# Design review: a nanobody against cce_0894

The target was the bacterial probable transcriptional regulatory protein cce_0894.

Target sequence: MAGHSKWANIKRQKERVDAKKGKTFAQLSRAIIVAAKHGIPDPAGNFQLRTAIEKAKAAGIPNDNIERAIAKGAGTYENDDTVYEEIRYEGYGVGGVAILIEAFTDNRNRTAADLRSAFNKNGGNLGETGCVSWMFEQKGVVRIEGNIDENALLEASMEGEADSYELYEEDDDQAAEVFTEMTNLDTLSQTLNDKNFNVTEVELRWIPNNLIYIENDEQAKSIIKLIEALESLDDVQNVTTNFEMADELMLLTVES

Starting nanobody, with both chains numbered sequentially rather than by an antibody scheme: QVQLVESGGGLVQAGGSLRLSCAASGSYDNGIATGWYRQAPGKQRELVAAINTRDQTMYADSVKGRFTISRDNAKNTVYLQMNSLKPGDTAVYYCNLRVDDWFITINYWGQGTQVTVSS

All structures and binding outcomes here are computed predictions, untested by experiment.

## R98→K

In the starting design, R98 in the binder's CDR3 hydrogen-bonded to the backbone of target W134 and F136. Given R98→K, the variant was expected to surpass the starting design in binding, and it became the incumbent.

The lysine packed against target W134 and formed a salt bridge with E137. Binder Q44 gained contact with target D163, while binder I32 left target W134 and binder T105 lost its backbone hydrogen bond to target Q138. The shorter side chain probably placed its charge better for pairing with the glutamate.

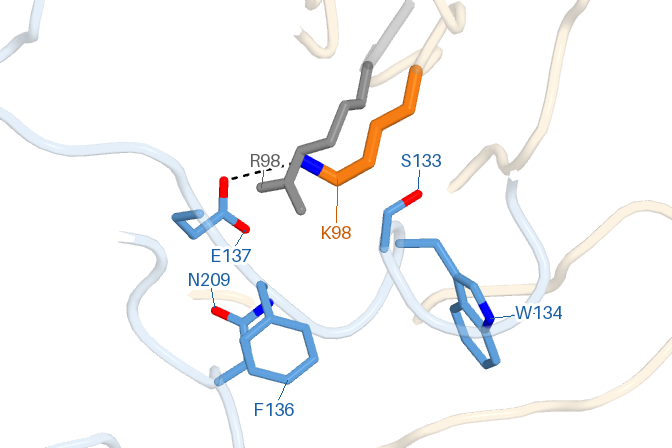
R98→K beside target W134, F136 and E137, with the old side chain in gray, the new one in orange and target residues in blue. Here and below, any dashes link polar atoms that lie close in one sampled model; the text goes by what most predictions agree on, which may be fewer bonds.

## F103→P

F103, in CDR3, lay against target E86, I87 and E102, and its backbone hydrogen-bonded to target R88. The F103→P variant probably bound about as strongly as the incumbent, so phenylalanine stayed.

Proline kept the backbone bond but lost the ring's packing. The neighboring binder W102 picked up contacts with target E86 and I87, which may have compensated. Farther away, binder R54 lost its salt bridge to target E128.

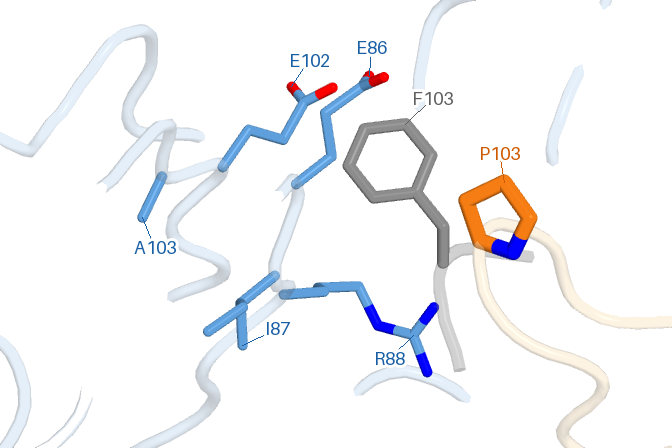
F103→P with target E86, I87, R88 and E102.

## N52→I

N52, in CDR2, rested against target W134. The predicted effect of N52→I on binding was a severe impairment, and the mutation was dropped.

The variant could not be placed reliably on the target, leaving no new contacts to interpret. A branched hydrocarbon may fit poorly where the small, flat amide sat, or the amide's polarity may help shape the loop.

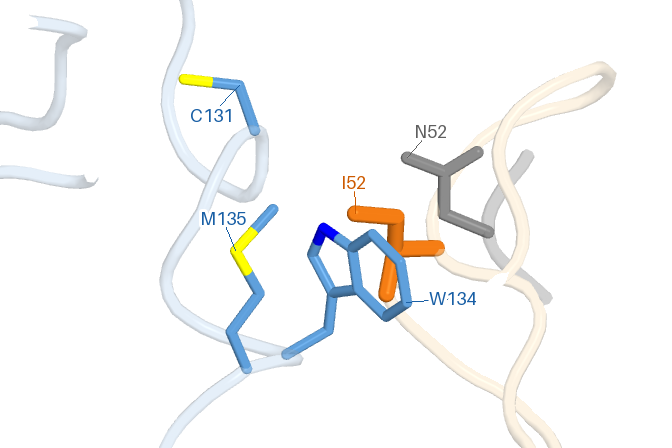
N52→I laid onto the earlier design's pose, near target C131, W134 and M135.

## K98→R/T105→I

Within CDR3, K98 touched target W134 and paired with E137, while T105 only grazed target R88, S133, Q138 and W206. Versus the incumbent, K98→R/T105→I was predicted to bind worse, and neither mutation was kept.

Arginine returned to the backbone of target W134 and F136, giving up the salt bridge. I105 packed against target W206, and binder F103 lost contact with target I87. Since arginine had already compared unfavorably with lysine, the reversion plausibly contributed. The isoleucine's own effect was not isolated.

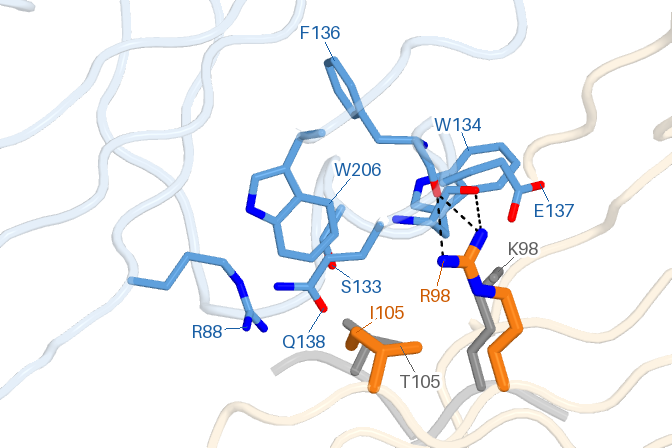
K98→R/T105→I with target W134, F136, E137 and W206.

## K98→Y

This mutation put an aromatic ring in place of the CDR3 lysine that contacted target W134 and E137. The computed outcome of K98→Y for engagement of the target was a large loss, so lysine remained.

No dependable bound structure emerged. Tyrosine cannot form the salt bridge, and its ring may also have crowded the target's tryptophan.

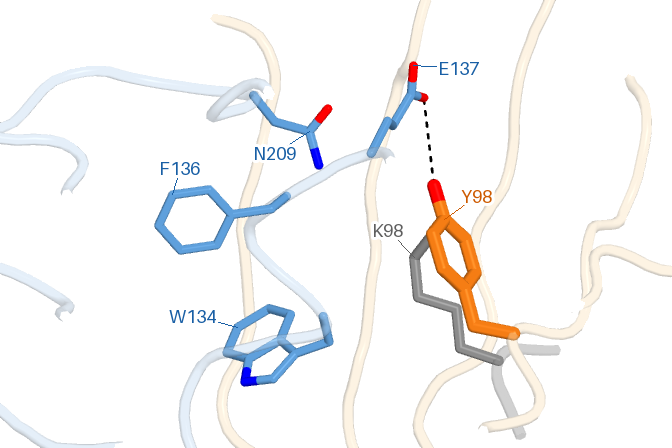
K98→Y near target W134, F136, E137 and N209.

## R54→K

R54, in CDR2, formed a salt bridge with target E128. With R54→K, the binder was expected to hold the target much as before, and the incumbent was retained.

Lysine kept the positive charge but only brushed the glutamate. Losing the bridge at no evident cost suggested that this pair contributed little, as is common for salt bridges exposed to water.

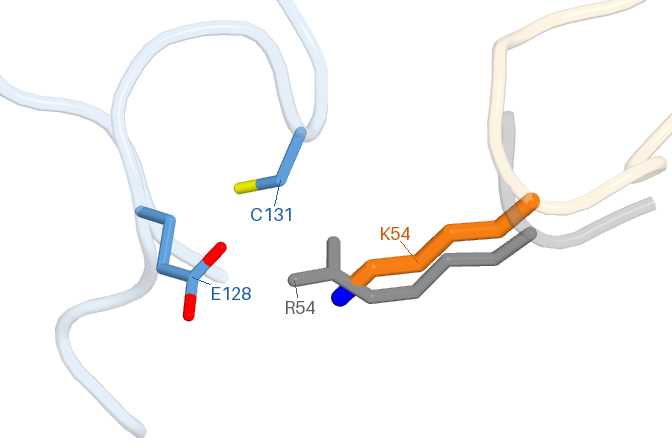
R54→K beside target E128 and C131.

## K98→D

Here the charge was reversed at binder K98, which lay against target W134 and bridged to E137. Given K98→D, the variant was expected to fall far short of the incumbent in binding, and it was set aside.

Its position on the target was too uncertain to read. A short acidic side chain would forfeit the salt bridge and could repel target E137, consistent with a preference for positive charge here.

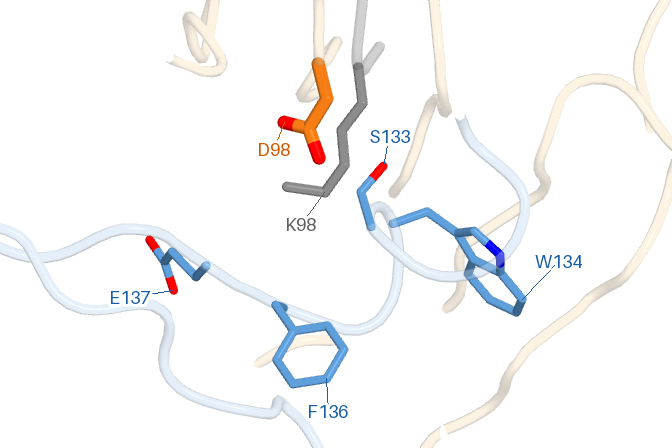
K98→D with target S133, W134, F136 and E137.

## T105→V

T105, in CDR3, made only glancing contact with target R88, S133, Q138 and W206. The T105→V variant was predicted to bind more strongly and became the incumbent, carrying K98 with it.

Valine packed against target W206, and no other contacts shifted. Threonine and valine have nearly the same shape, so the gain probably came from offering the indole ring a methyl group in place of a hydroxyl that had no hydrogen-bond partner on the target.

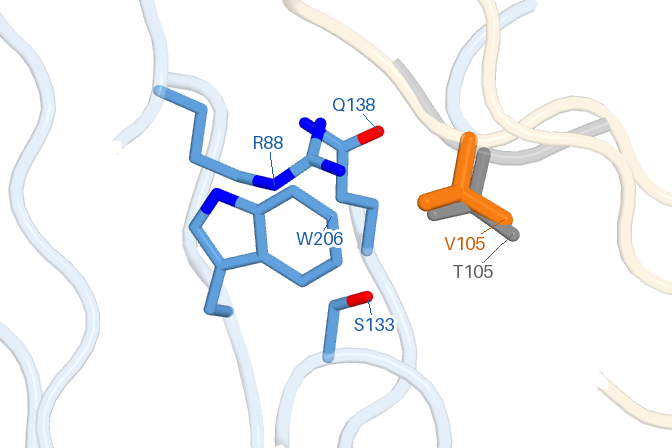
T105→V among target R88, S133, Q138 and W206.

## I104→S

I104, in CDR3, leaned on target Q138. For predicted binding, I104→S was roughly a wash, and it was not adopted.

Serine hydrogen-bonded to target Q138, and its backbone bonded to target R88. These polar contacts may have offset the lost packing, suggesting that the position did not require a hydrophobic side chain.

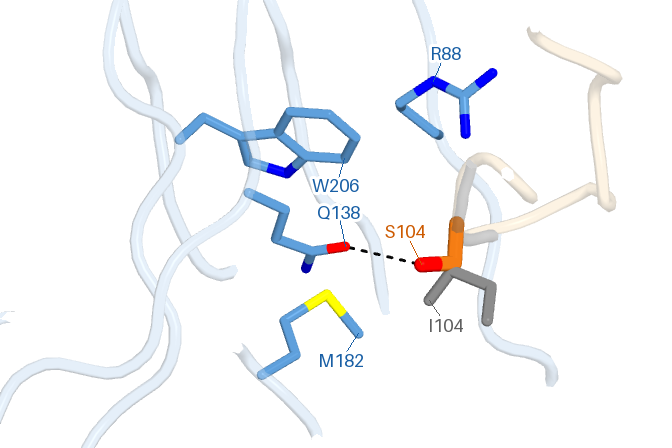
I104→S with target R88, Q138, M182 and W206.

## Y59→L/K98→Q

Y59, in CDR2, scarcely reached target N210, whereas K98 in CDR3 engaged target W134 and E137. Versus the incumbent, Y59→L/K98→Q was computed to bind far worse, and both mutations were discarded.

There was no trustworthy complex to inspect. Neutral glutamine cannot make the salt bridge, which fits the earlier losses at position 98. The leucine was never tested alone, however, and may also have contributed.

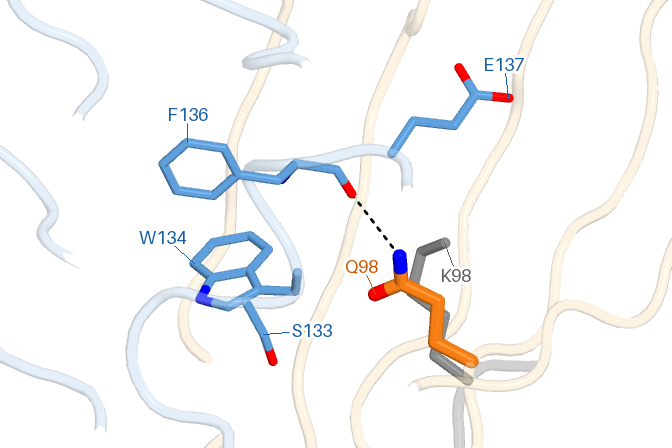
The K98→Q mutation near target S133, W134, F136 and E137.

## N52→L

Leucine, which branches at the same carbon as asparagine, replaced the CDR2 residue lying against target W134. The modelled outcome of N52→L for target engagement was a large loss, and asparagine was kept.

As with isoleucine, no reliable binding arrangement was found. Moving the branch point did not help, so the site probably depended on asparagine's compactness, its polarity or both. Proximity to a tryptophan was not enough to make a hydrophobic replacement suitable.

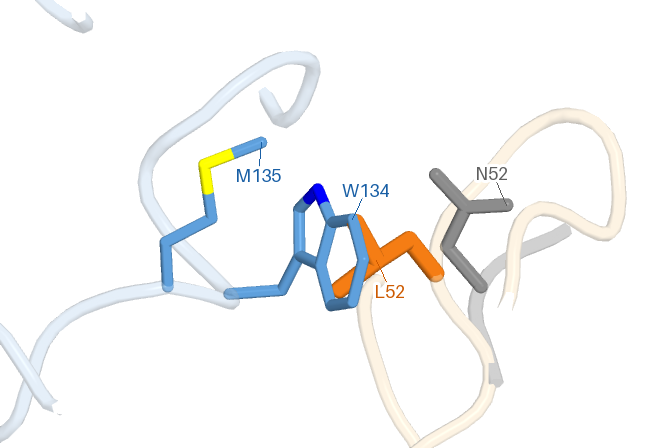
N52→L laid onto the earlier design's pose, beside target W134 and M135.

## M58→Y/D100→W

M58, in CDR2, nestled among target W134, M135, N209 and N210, and D100 in CDR3 formed a salt bridge with target R88. With M58→Y/D100→W, the binder was predicted to bind far less avidly, so the incumbent stood.

The variant had no well-defined placement on the target. A rigid tyrosine might not fit where flexible methionine did, and tryptophan would add bulk while removing a charge pair. Either mutation, or both, could have been responsible.

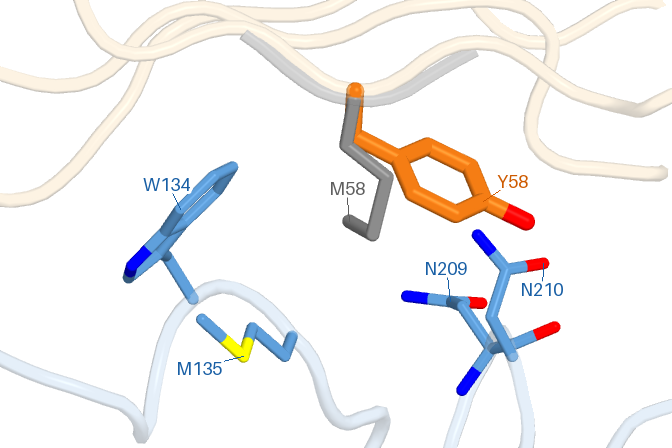
M58→Y laid onto the earlier design's pose, among target W134, M135, N209 and N210.

## D100→E

This mutation added one methylene to the CDR3 aspartate that paired with target R88. Given D100→E, the variant was expected to fall short of the incumbent in binding, and aspartate stayed.

Glutamate preserved the salt bridge and touched target T129, but its charge sat close to target E90. Binder F103 also lost contact with target I87. Aspartate had been near E90 in the starting design too, but the longer side chain may have made that repulsion harder to avoid.

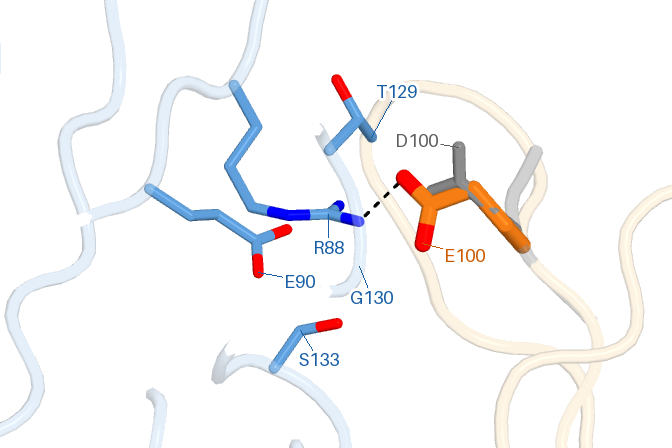
D100→E with target R88, E90 and T129.

## F103→Q

The ring of F103 in CDR3 covered target E86, I87 and E102, while its backbone bonded to target R88. The F103→Q variant was predicted to bind about as strongly as the incumbent and was not carried forward.

Glutamine retained only the packing against target E86. The contacts did not explain why this cost so little, but together with the proline variant it suggested that the ring was dispensable.

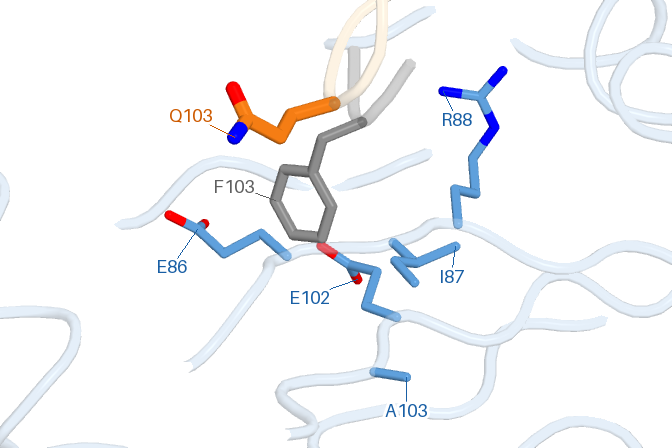
F103→Q beside target E86, I87, R88 and E102.

## W102→G/I104→H

In CDR3, W102 lay against target R108 and hydrogen-bonded through its backbone to target R88, while I104 touched target Q138. The predicted effect of W102→G/I104→H on binding was an improvement, and both mutations joined K98 and V105 in the incumbent.

G102 made a backbone-to-backbone hydrogen bond with target R88. H104 also bonded to that arginine through its own backbone and packed against target M182. Elsewhere, binder Q44 gained a hydrogen bond to target S164, and binder F103 reached target F104. Glycine's flexibility may have let the loop settle while histidine added contact, but their contributions could not be separated.

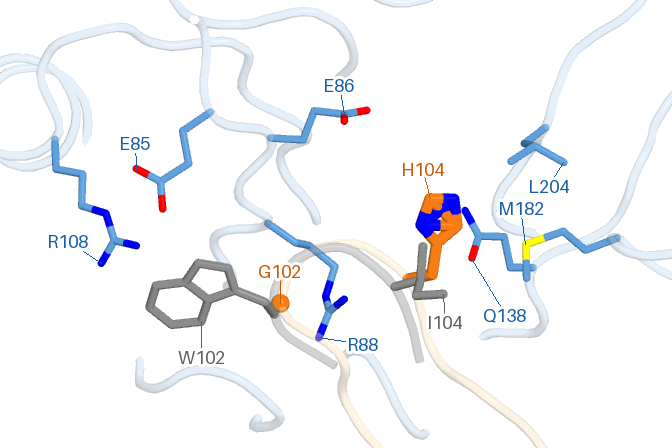
W102→G/I104→H with target R88, R108, Q138 and M182.

## D101→G

D101, in CDR3, had no persistent contact with the target. Versus the incumbent, D101→G was predicted to bind better, and it was adopted.

Glycine made no lasting contact either. Binder I32 regained its packing against target W134, and the backbone of binder G102 still bonded to target R88, though no longer to its backbone. The effect was presumably indirect: glycine may have eased the loop's turn, or removing a negative charge may have helped near an acidic stretch of the target.

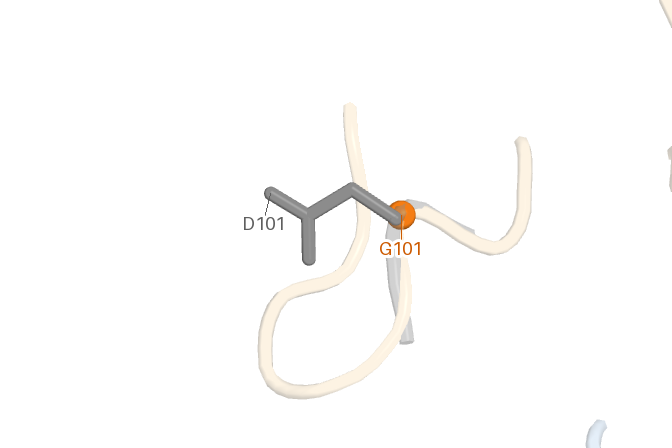
D101→G, with no target residue near enough to be drawn.

## R98→K/D101→G/W102→G/I104→H/T105→V

The best design overall combined these five CDR3 mutations. It was predicted to bind far better than the starting nanobody, and its interface was modelled with confidence.

Final sequence: QVQLVESGGGLVQAGGSLRLSCAASGSYDNGIATGWYRQAPGKQRELVAAINTRDQTMYADSVKGRFTISRDNAKNTVYLQMNSLKPGDTAVYYCNLKVDGGFHVINYWGQGTQVTVSS

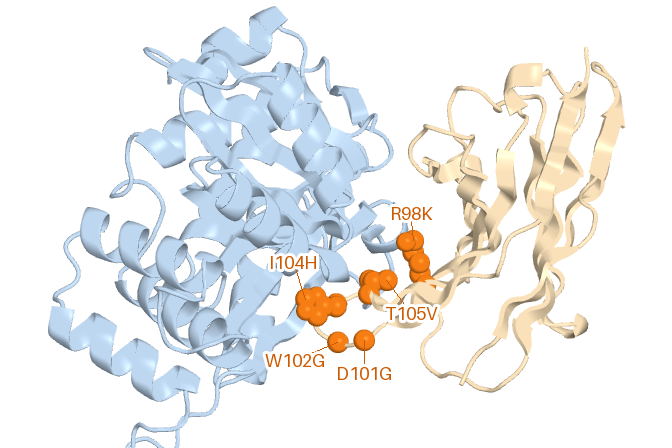
The whole final complex, with the target in pale blue, the binder in pale orange and side chains that differ from the start as orange spheres.

The predictions favored a binder that surrounded target W134, using I32 and A33 from CDR1, A50, N52, Q56 and M58 from CDR2, and K98 from CDR3. The clearest preferences were for lysine at 98, paired with target E137, and for small, polar asparagine at 52. Methionine remained the cautious choice at 58, although it was changed only in a double mutant. Framework residues Y37, Q44, R45 and L47 met target E137, D163, E181 and N209, respectively, and were never varied.

Around target R88, the predictions favored a short acid at binder position 100, followed by a glycine-rich turn, with backbone hydrogen bonds from positions 102 to 104. Histidine at 104, introduced together with G102, reached target Q138 and M182. A small hydrophobic valine at 105 suited target W206. Binder positions 54 and 103 tolerated the replacements tried, without gain.

The changes to avoid, on these predictions, were removing or reversing the binder's positive charge at 98, placing a branched hydrophobic residue at 52, lengthening the acid at 100, and introducing large aromatics at 58 and 100 together.